Researcher: The target is bovine mitochondrial thioredoxin: TTFNIQDGPDFQDRVVNSETPVVVDFHAQWCGPCKILGPRLEKVVAKQHGKVVMAKVDIDDHTDLALEYEVSAVPTVLAMKNGDVVDKFVGIKDEDQLEAFLKKLIG

The starting minibinder is: RSIIEYFKRVASKKAFEYYLIALNIGEDDLDELLLLDDDVDEITYWQAKFLYHMAKKLEEKEQ

Folding the sequences together gives this model.
């Protein structure tokens, strides 16, 4: 399941308070690599049978979230579990790397 | 407190330097300079652009 974060309460409910691990994709419209990573990550997440969800955060709409989580580039993907950031990467990853990233998160 | 201190903490030195340059020359000229610099990798490139766009968004909110 993939969804776009709409505001702070939405992020709180669907990411921070999620009972399922969440990958958070910080992206922007001006970011070419984001347009490649996003669909690729969505595909890999779909393969996990609901064991992980994907939240998409447009940094131009959510500067406060980008600052709060100390994002310094796009694309940045955070792995979050129980409201905590447990892993992070910056830049494009291929499907094998994304599968490995998710496997660590799902555990 | 200062966004400049935040940028220095979270971004590479190279990315921060190009961000400062971009404040004077604009994004289009920034992209050209970044593409010409062999020492700039893809992550540094997108950090510089991130800082530029973030700063612009924060300025808009302060007004």
């Amino acid at each position: 399941t993939t969804f776009n974060i709409q505001d702070g309460p939405d992020f709180q409910d669907r990411v921070v308070n999620s009972e399922t691990p969440v990958v958070v994709d910080f992206h922007a419209q001006w970011c070419g690599p984001c347009k490649i990573l996003g669909p690729r990550l969505e595909k890999v997440v779909a393969k996990q049978h609901g064991k992980v969800v994907m939240a998409k955060v447009d940094i131009d709409d959510h500067t406060d979230l980008a600052l709060e989580y100390e994002v310094s580039a796009v694309p940045t993907v955070l792995a979050m579990k129980n409201g905590d950031v447990v892993d992070k990467f910056v830049g494009i990853k291929d499907e094998d790397q994304l599968e490995a990233f998710l496997k660590k998160l799902i555990g | 407190r200062s966004i400049i201190e935040y940028f220095k903490r979270v971004a590479s030195k190279k990315a921060f330097e190009y961000y400062l340059i971009a404040l004077n020359i604009g994004e289009d000229d920034l992209d050209e300079l970044l593409l010409l610099d062999d020492d700039v990798d893809e992550i540094t490139y997108w950090q510089a652009k991130f800082l530029y766009h973030m700063a612009k968004k924060l300025e808009e909110k302060e007004q």

All structures and binding effects here are predicted by computation rather than measured in a laboratory.

The first step is Arg1Gln+Val10Ile in the binder. Arg1 has no lasting target contact, while Val10, in helix 1, touches target Ser72 and hydrogen-bonds to it through the backbone. What happens?

Modeller: The pair ranks higher and becomes the working design. Ile10 still touches Ser72, without the hydrogen bond, and binder Met54 gains target Ile59 and Ala66. The larger side chain may adjust the binder's seating, though neither substitution is tested alone.

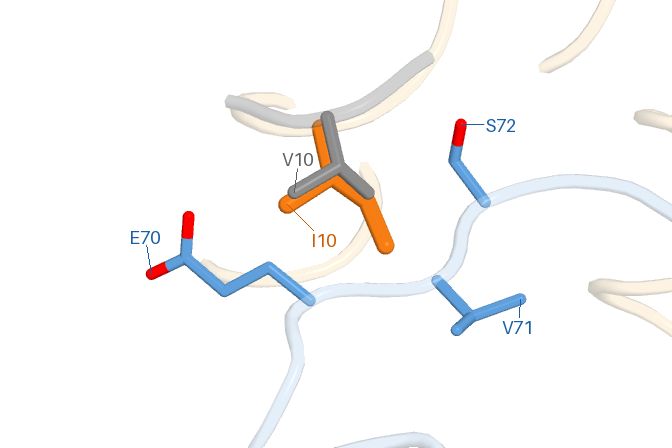
Val10Ile, with the old side chain gray, the new one orange, and target Glu70, Val71 and Ser72 blue. In every panel, a dashed line is a polar contact in that particular model; only those that persist from model to model count as bonds in the text.

Researcher: And Tyr6His+Glu62Ala? Tyr6, in helix 1, lies against target Leu67 and Glu70 and hydrogen-bonds to Leu67's backbone. Glu62 has no regular target partner.

Modeller: It ranks about the same, so the working design stands. His6 retains only the packing against Leu67, while binder Phe50 and Leu58 gain contacts. A smaller aromatic ring may be adequate here.

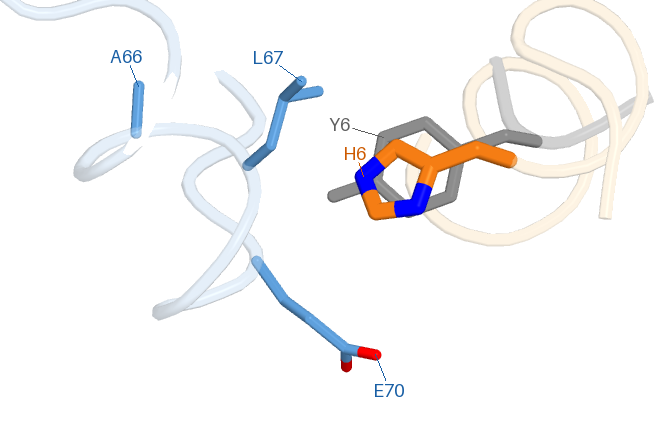
Tyr6His beside target Ala66, Leu67 and Glu70.

Researcher: What about Asp29Glu, in helix 3, outside the interface?

Modeller: The calculation favors it, and it is kept. Glu29 also stays off the target, so contacts do not explain the gain.

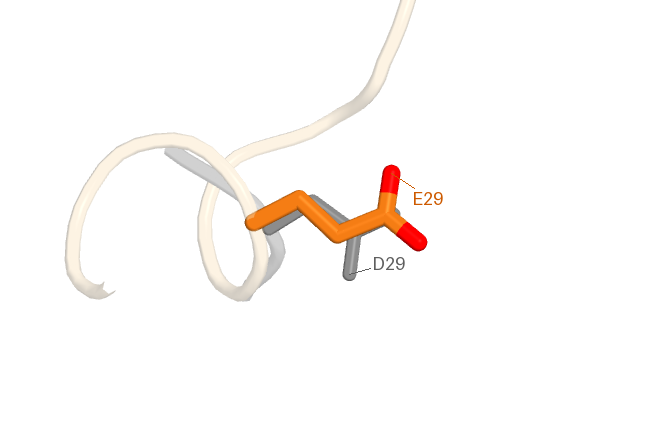
Asp29Glu, with no target residue near enough to draw.

Researcher: Next is Tyr6Ala+Lys57Tyr. Tyr6 rests on target Leu67 and Glu70, and Lys57, in helix 4, on target Asp60 and Thr63.

Modeller: That ranks far worse and is dropped. The binder cannot be placed reliably. Losing the ring at 6 or the flexible, positive chain at 57 could each be responsible.

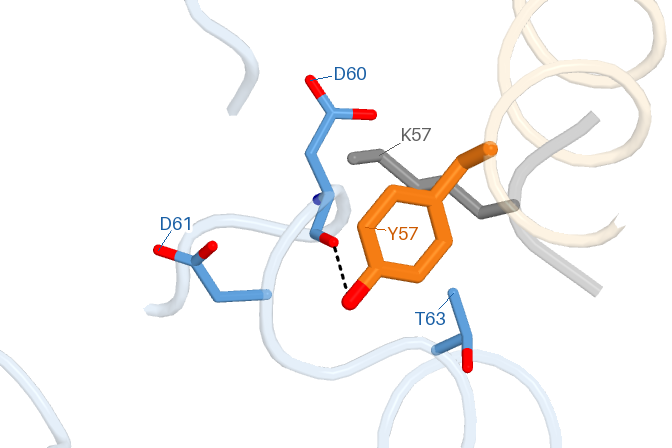
Lys57Tyr near target Asp60, Asp61 and Thr63.

Researcher: Tyr6Asn+Trp46Ile changes the same tyrosine, plus a helix 4 tryptophan that covers target Trp30, Cys31 and Pro33.

Modeller: It is strongly disfavored and discarded, again without a dependable binding arrangement. These smaller side chains probably cannot replace broad aromatic surfaces, although their separate costs are unknown.

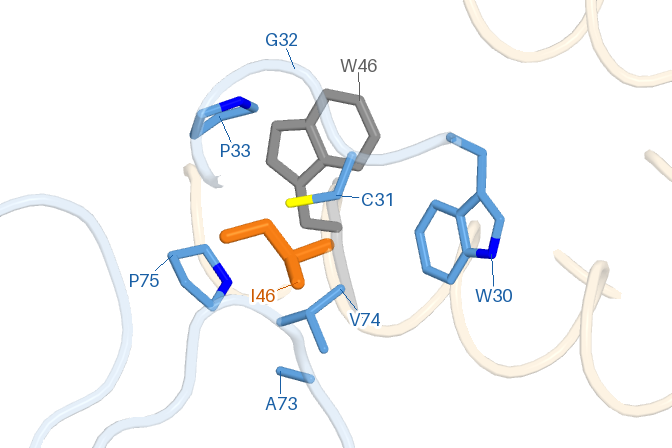
Trp46Ile with target residues including Trp30, Cys31 and Pro33.

Researcher: How does Tyr6His+Met54Ile fare? Alongside that tyrosine, it replaces a helix 4 methionine nestled among target Ile59, Thr63, Ala66 and Leu67.

Modeller: It ranks lower and is not kept. His6 touches only Leu67, and Ile54 misses Ala66. Since His6 was tolerated earlier, suspicion falls on branched isoleucine fitting this patch less well than flexible methionine.

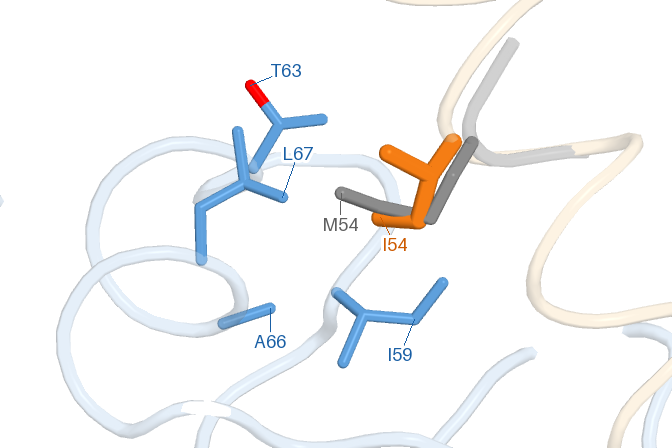
Met54Ile among target Ile59, Thr63, Ala66 and Leu67.

Researcher: What does Lys57His do alone, where lysine meets target Asp60 and Thr63?

Modeller: The design ranks worse, so lysine stays. His57 keeps both neighbors and adds a hydrogen bond to Asp60, but binder Met54 loses target Ile59, and binder Lys61 its bond to Thr63. The rigid ring may unsettle nearby packing.

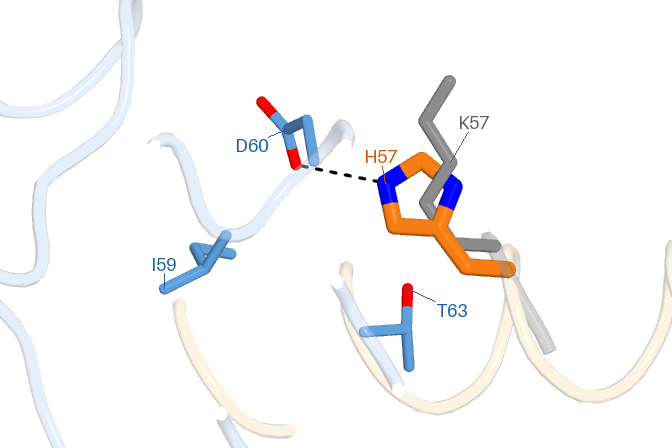
Lys57His beside target Ile59, Asp60 and Thr63.

Researcher: And Leu23Lys+Met54Ile+Ala55Tyr? Leu23, in helix 2, and Ala55, in helix 4, lack steady target contacts, while Met54 occupies the patch around target Ile59.

Modeller: The calculation disfavors the set, and it is dropped. Ile54 reaches only target Thr63, and the other two still contribute no contact. Lost hydrophobic packing is a plausible cause, though effects on the binder's fold could matter too.

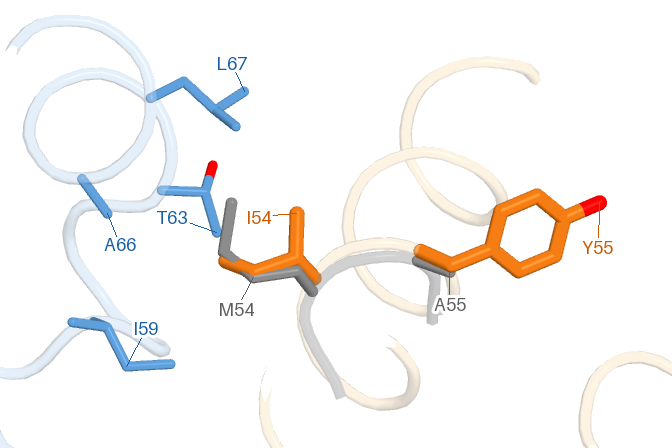
Met54Ile+Ala55Tyr with target Ile59, Thr63, Ala66 and Leu67.

Researcher: Ile10Gln replaces the side chain resting against target Ser72. How does it rank?

Modeller: Far lower, so Ile10 remains. Gln10 only grazes target Glu70 and Ser72. Binder Tyr6 loses its hydrogen bond and its Glu70 contact, and binder Arg9 its salt bridge to Glu70. A hydrophobic residue here seems to help seat helix 1.

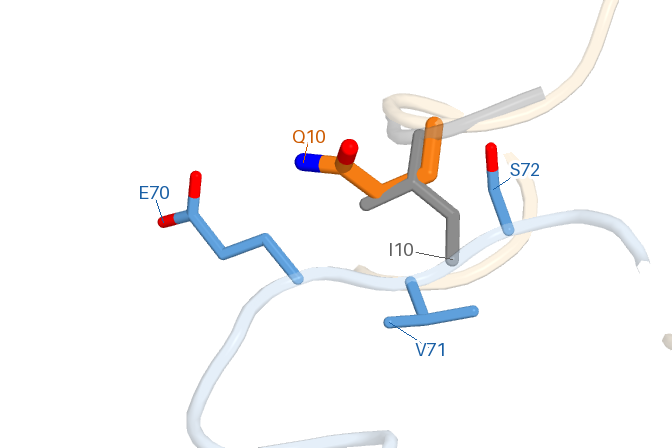
Ile10Gln near target Glu70, Val71 and Ser72.

Researcher: Next comes His53Met+Lys61Arg, in helix 4. His53 leans on target Trp30, and Lys61 hydrogen-bonds to target Thr63.

Modeller: This step ranks worse and is set aside. Both replacements keep those partners, but binder Met54 loses target Ile59, Ala66 and Leu67. That may be the cost, and either substitution could cause it.

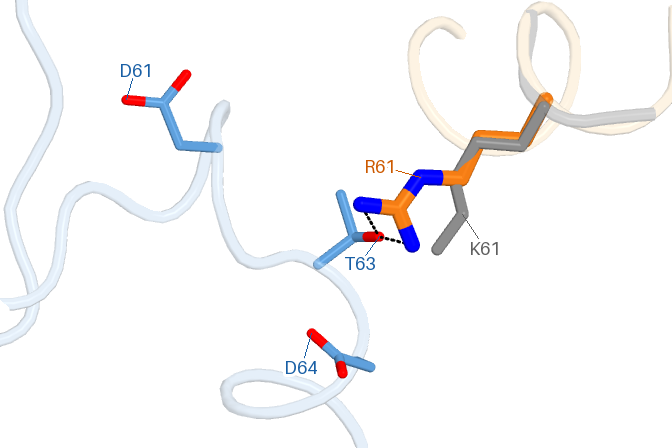
Lys61Arg beside target Asp61, Thr63 and Asp64.

Researcher: What about Tyr19Phe+Lys61Glu? Tyr19, in helix 2, is off the interface, and Lys61 has that bond to target Thr63.

Modeller: The pair is favored and joins the working design. Glu61 keeps the bond and also nestles against Thr63, as does binder Leu58. Closer packing may explain the gain, although Phe19 could contribute without touching the target.

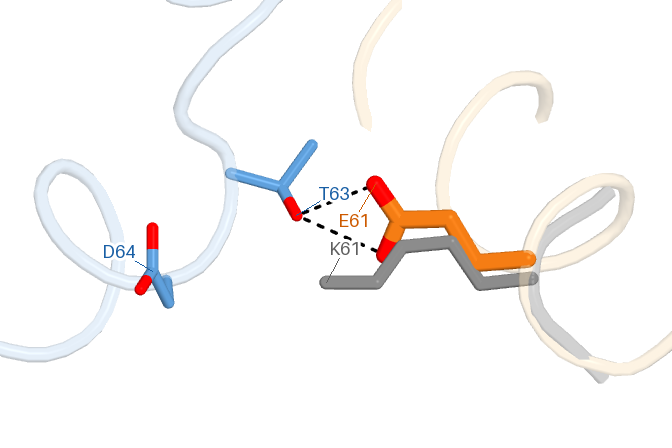
Lys61Glu with target Thr63 and Asp64.

Researcher: Then Glu61Arg, changing only that glutamate against target Thr63?

Modeller: It ranks lower, and Glu61 stays. Arg61 keeps the hydrogen bond and forms a salt bridge with target Asp64, but neither it nor binder Leu58 packs against Thr63. Fit apparently matters more here than pairing opposite charges.

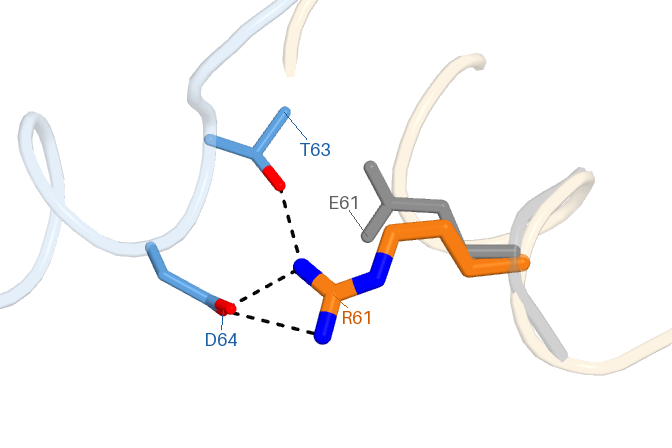
Glu61Arg with target Thr63 and Asp64.

Researcher: How about Lys57Tyr+Leu58Val? Lys57 meets target Asp60 and Thr63, and its helix neighbor Leu58 spans target Thr63 and Leu67.

Modeller: The calculation strongly disfavors it, so neither is kept. Tyr57 loses Asp60, Val58 scarcely reaches Leu67, and binder Glu61 releases Thr63. Removing a positive charge beside aspartate while shortening the leucine probably loosens this end of the helix.

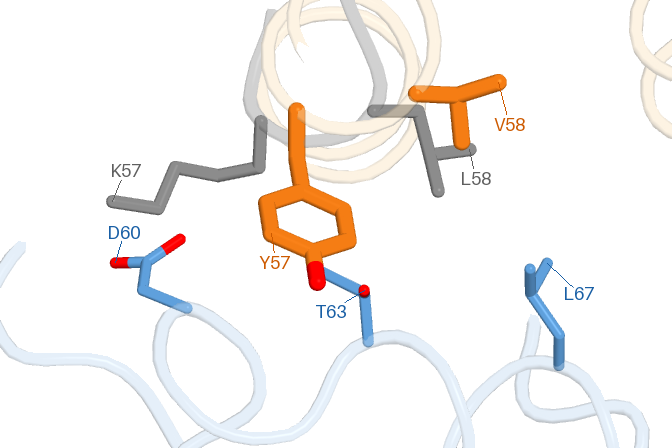
Lys57Tyr+Leu58Val near target Asp60, Thr63 and Leu67.

Researcher: Tyr6Ile+Ile10Ser alters helix 1 where Tyr6 meets target Leu67 and Glu70, and Ile10 meets target Ser72.

Modeller: It ranks much worse and is discarded. Ile6 makes no lasting contact. Ser10 forms a backbone hydrogen bond to Ser72, but binder Gln47 loses its bond to that residue's backbone. Both the missing ring and the lost hydrophobic bulk at 10 may hurt.

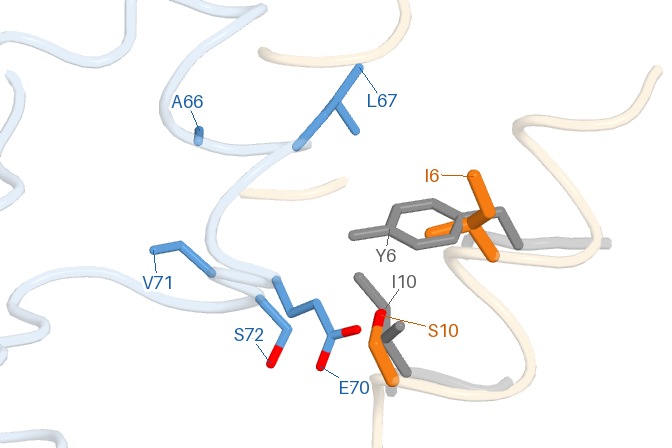
Tyr6Ile+Ile10Ser with target residues including Leu67, Glu70 and Ser72.

Researcher: And Ile10Gly alone, at that same contact with target Ser72?

Modeller: It ranks far lower, leaving the working design unchanged. Gly10 makes a backbone hydrogen bond to Ser72, binder Tyr6 switches hydrogen-bond partners, and binder Gln47 loses contacts with Ser72. The new bond apparently cannot replace side-chain packing, and glycine may also destabilize the helix.

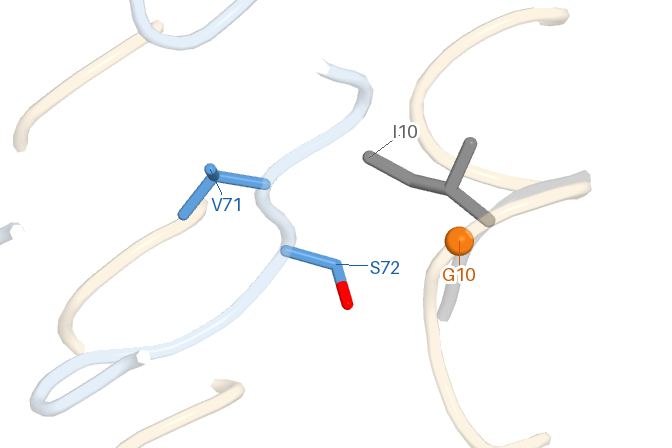
Ile10Gly beside target Val71 and Ser72.

Researcher: Tyr6His+Met54Ile returns, now alongside Phe19 and Glu61. Tyr6 still meets target Leu67 and Glu70, and Met54 the patch including target Ala66 and Leu67.

Modeller: It is again disfavored and dropped. His6 only brushes its partners, Ile54 retains just target Ile59 and Thr63, and binder Leu58 and Glu61 lose Thr63. This again suggests isoleucine lacks methionine's reach.

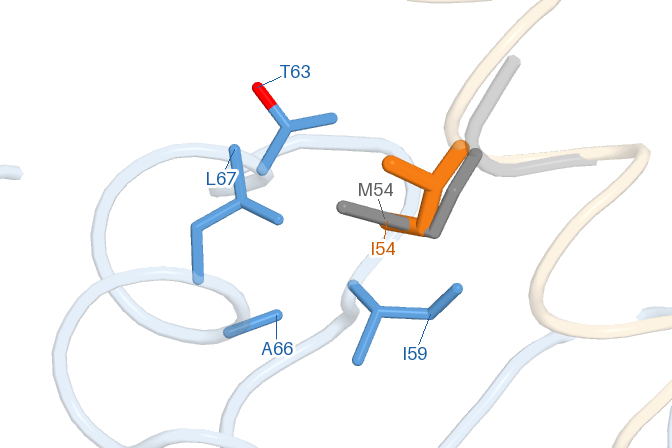
Met54Ile facing target Ile59, Thr63, Ala66 and Leu67.

Researcher: What of Ala22Gly+Ile43Leu+Tyr52Trp? Ile43, in helix 4, skims target Val90. Neither Ala22, in helix 2, nor Tyr52, in helix 4, has a steady target partner.

Modeller: The trio ranks better and is carried forward. Leu43 lightly brushes target Ala73 and Val90, and the others remain out of contact. So small a difference does not explain the gain or single out one substitution.

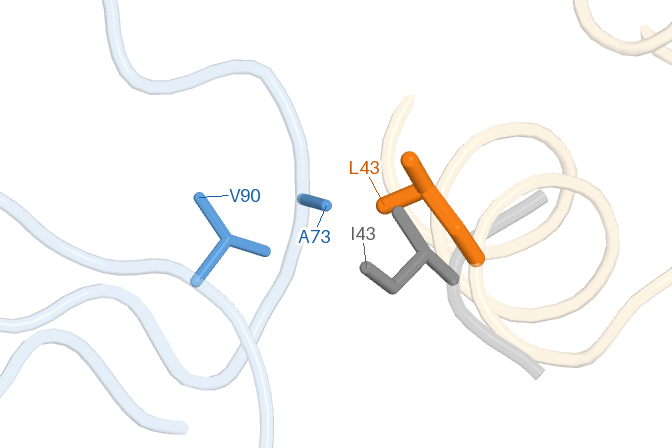
Ile43Leu near target Ala73 and Val90.

Researcher: And Glu32Arg+Trp46Gln? Glu32, in helix 3, is off the interface, while Trp46 covers target Trp30, Cys31 and Pro33.

Modeller: That ranks lower and is not adopted. Gln46 retains only Pro33, Arg32 finds no target partner, and binder Tyr6 and Gln47 lose hydrogen bonds. Losing the broad ring is the likelier cause, though it is not isolated.

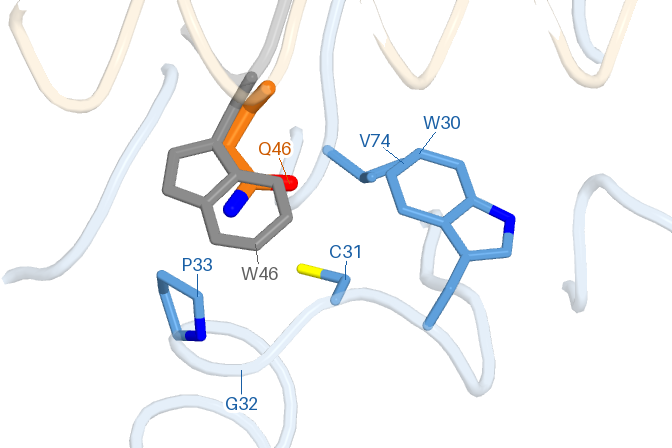
Trp46Gln with target residues including Trp30, Cys31 and Pro33.

Researcher: Which design is best overall?

Modeller: The one carrying Arg1Gln+Val10Ile+Tyr19Phe+Ala22Gly+Asp29Glu+Ile43Leu+Tyr52Trp+Lys61Glu. It ranks far higher than the start, with a confidently predicted interface.

Its sequence is: QSIIEYFKRIASKKAFEYFLIGLNIGEDELDELLLLDDDVDELTYWQAKFLWHMAKKLEEEEQ

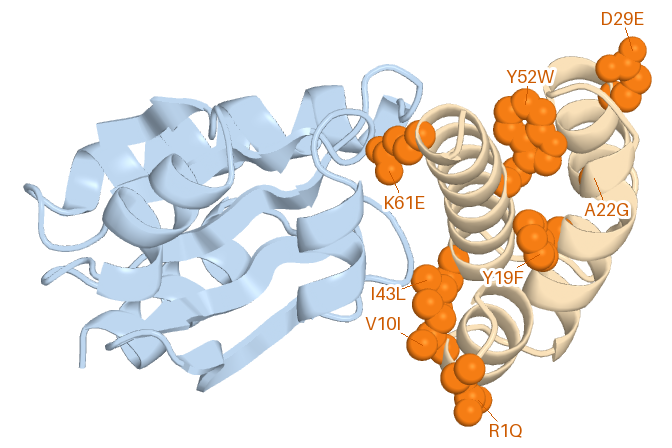
The final complex, with the target pale blue, the binder pale orange, and side chains that differ from the start as orange spheres.

Researcher: What does this target want from a binder?

Modeller: The predictions favor close, largely hydrophobic packing from helices 1 and 4. In helix 1, that means Ile3 and an aromatic ring at 6 against target Leu67, with a branched hydrophobic residue at 10 against target Ser72.

In helix 4, they favor a broad ring at 46 over target Trp30, Cys31 and Pro33, and flexible methionine at 54 reaching target Ile59, Ala66 and Leu67. Binder Lys57, Leu58 and Glu61 surround target Thr63. Binder Lys49 and His53 also meet Trp30, Gln47 hydrogen-bonds to Ser72, and Phe50 lies between Ile59 and target Val71 to Ala73, though no step isolates their preferences.

The predictions argue against glycine or polar residues at 10, rings at 57, and arginine at 61. From combined substitutions, they also caution against nonaromatic residues at 6 or 46, isoleucine at 54, and valine at 58. An added hydrogen bond or salt bridge is not expected to improve binding when the surrounding packing is lost.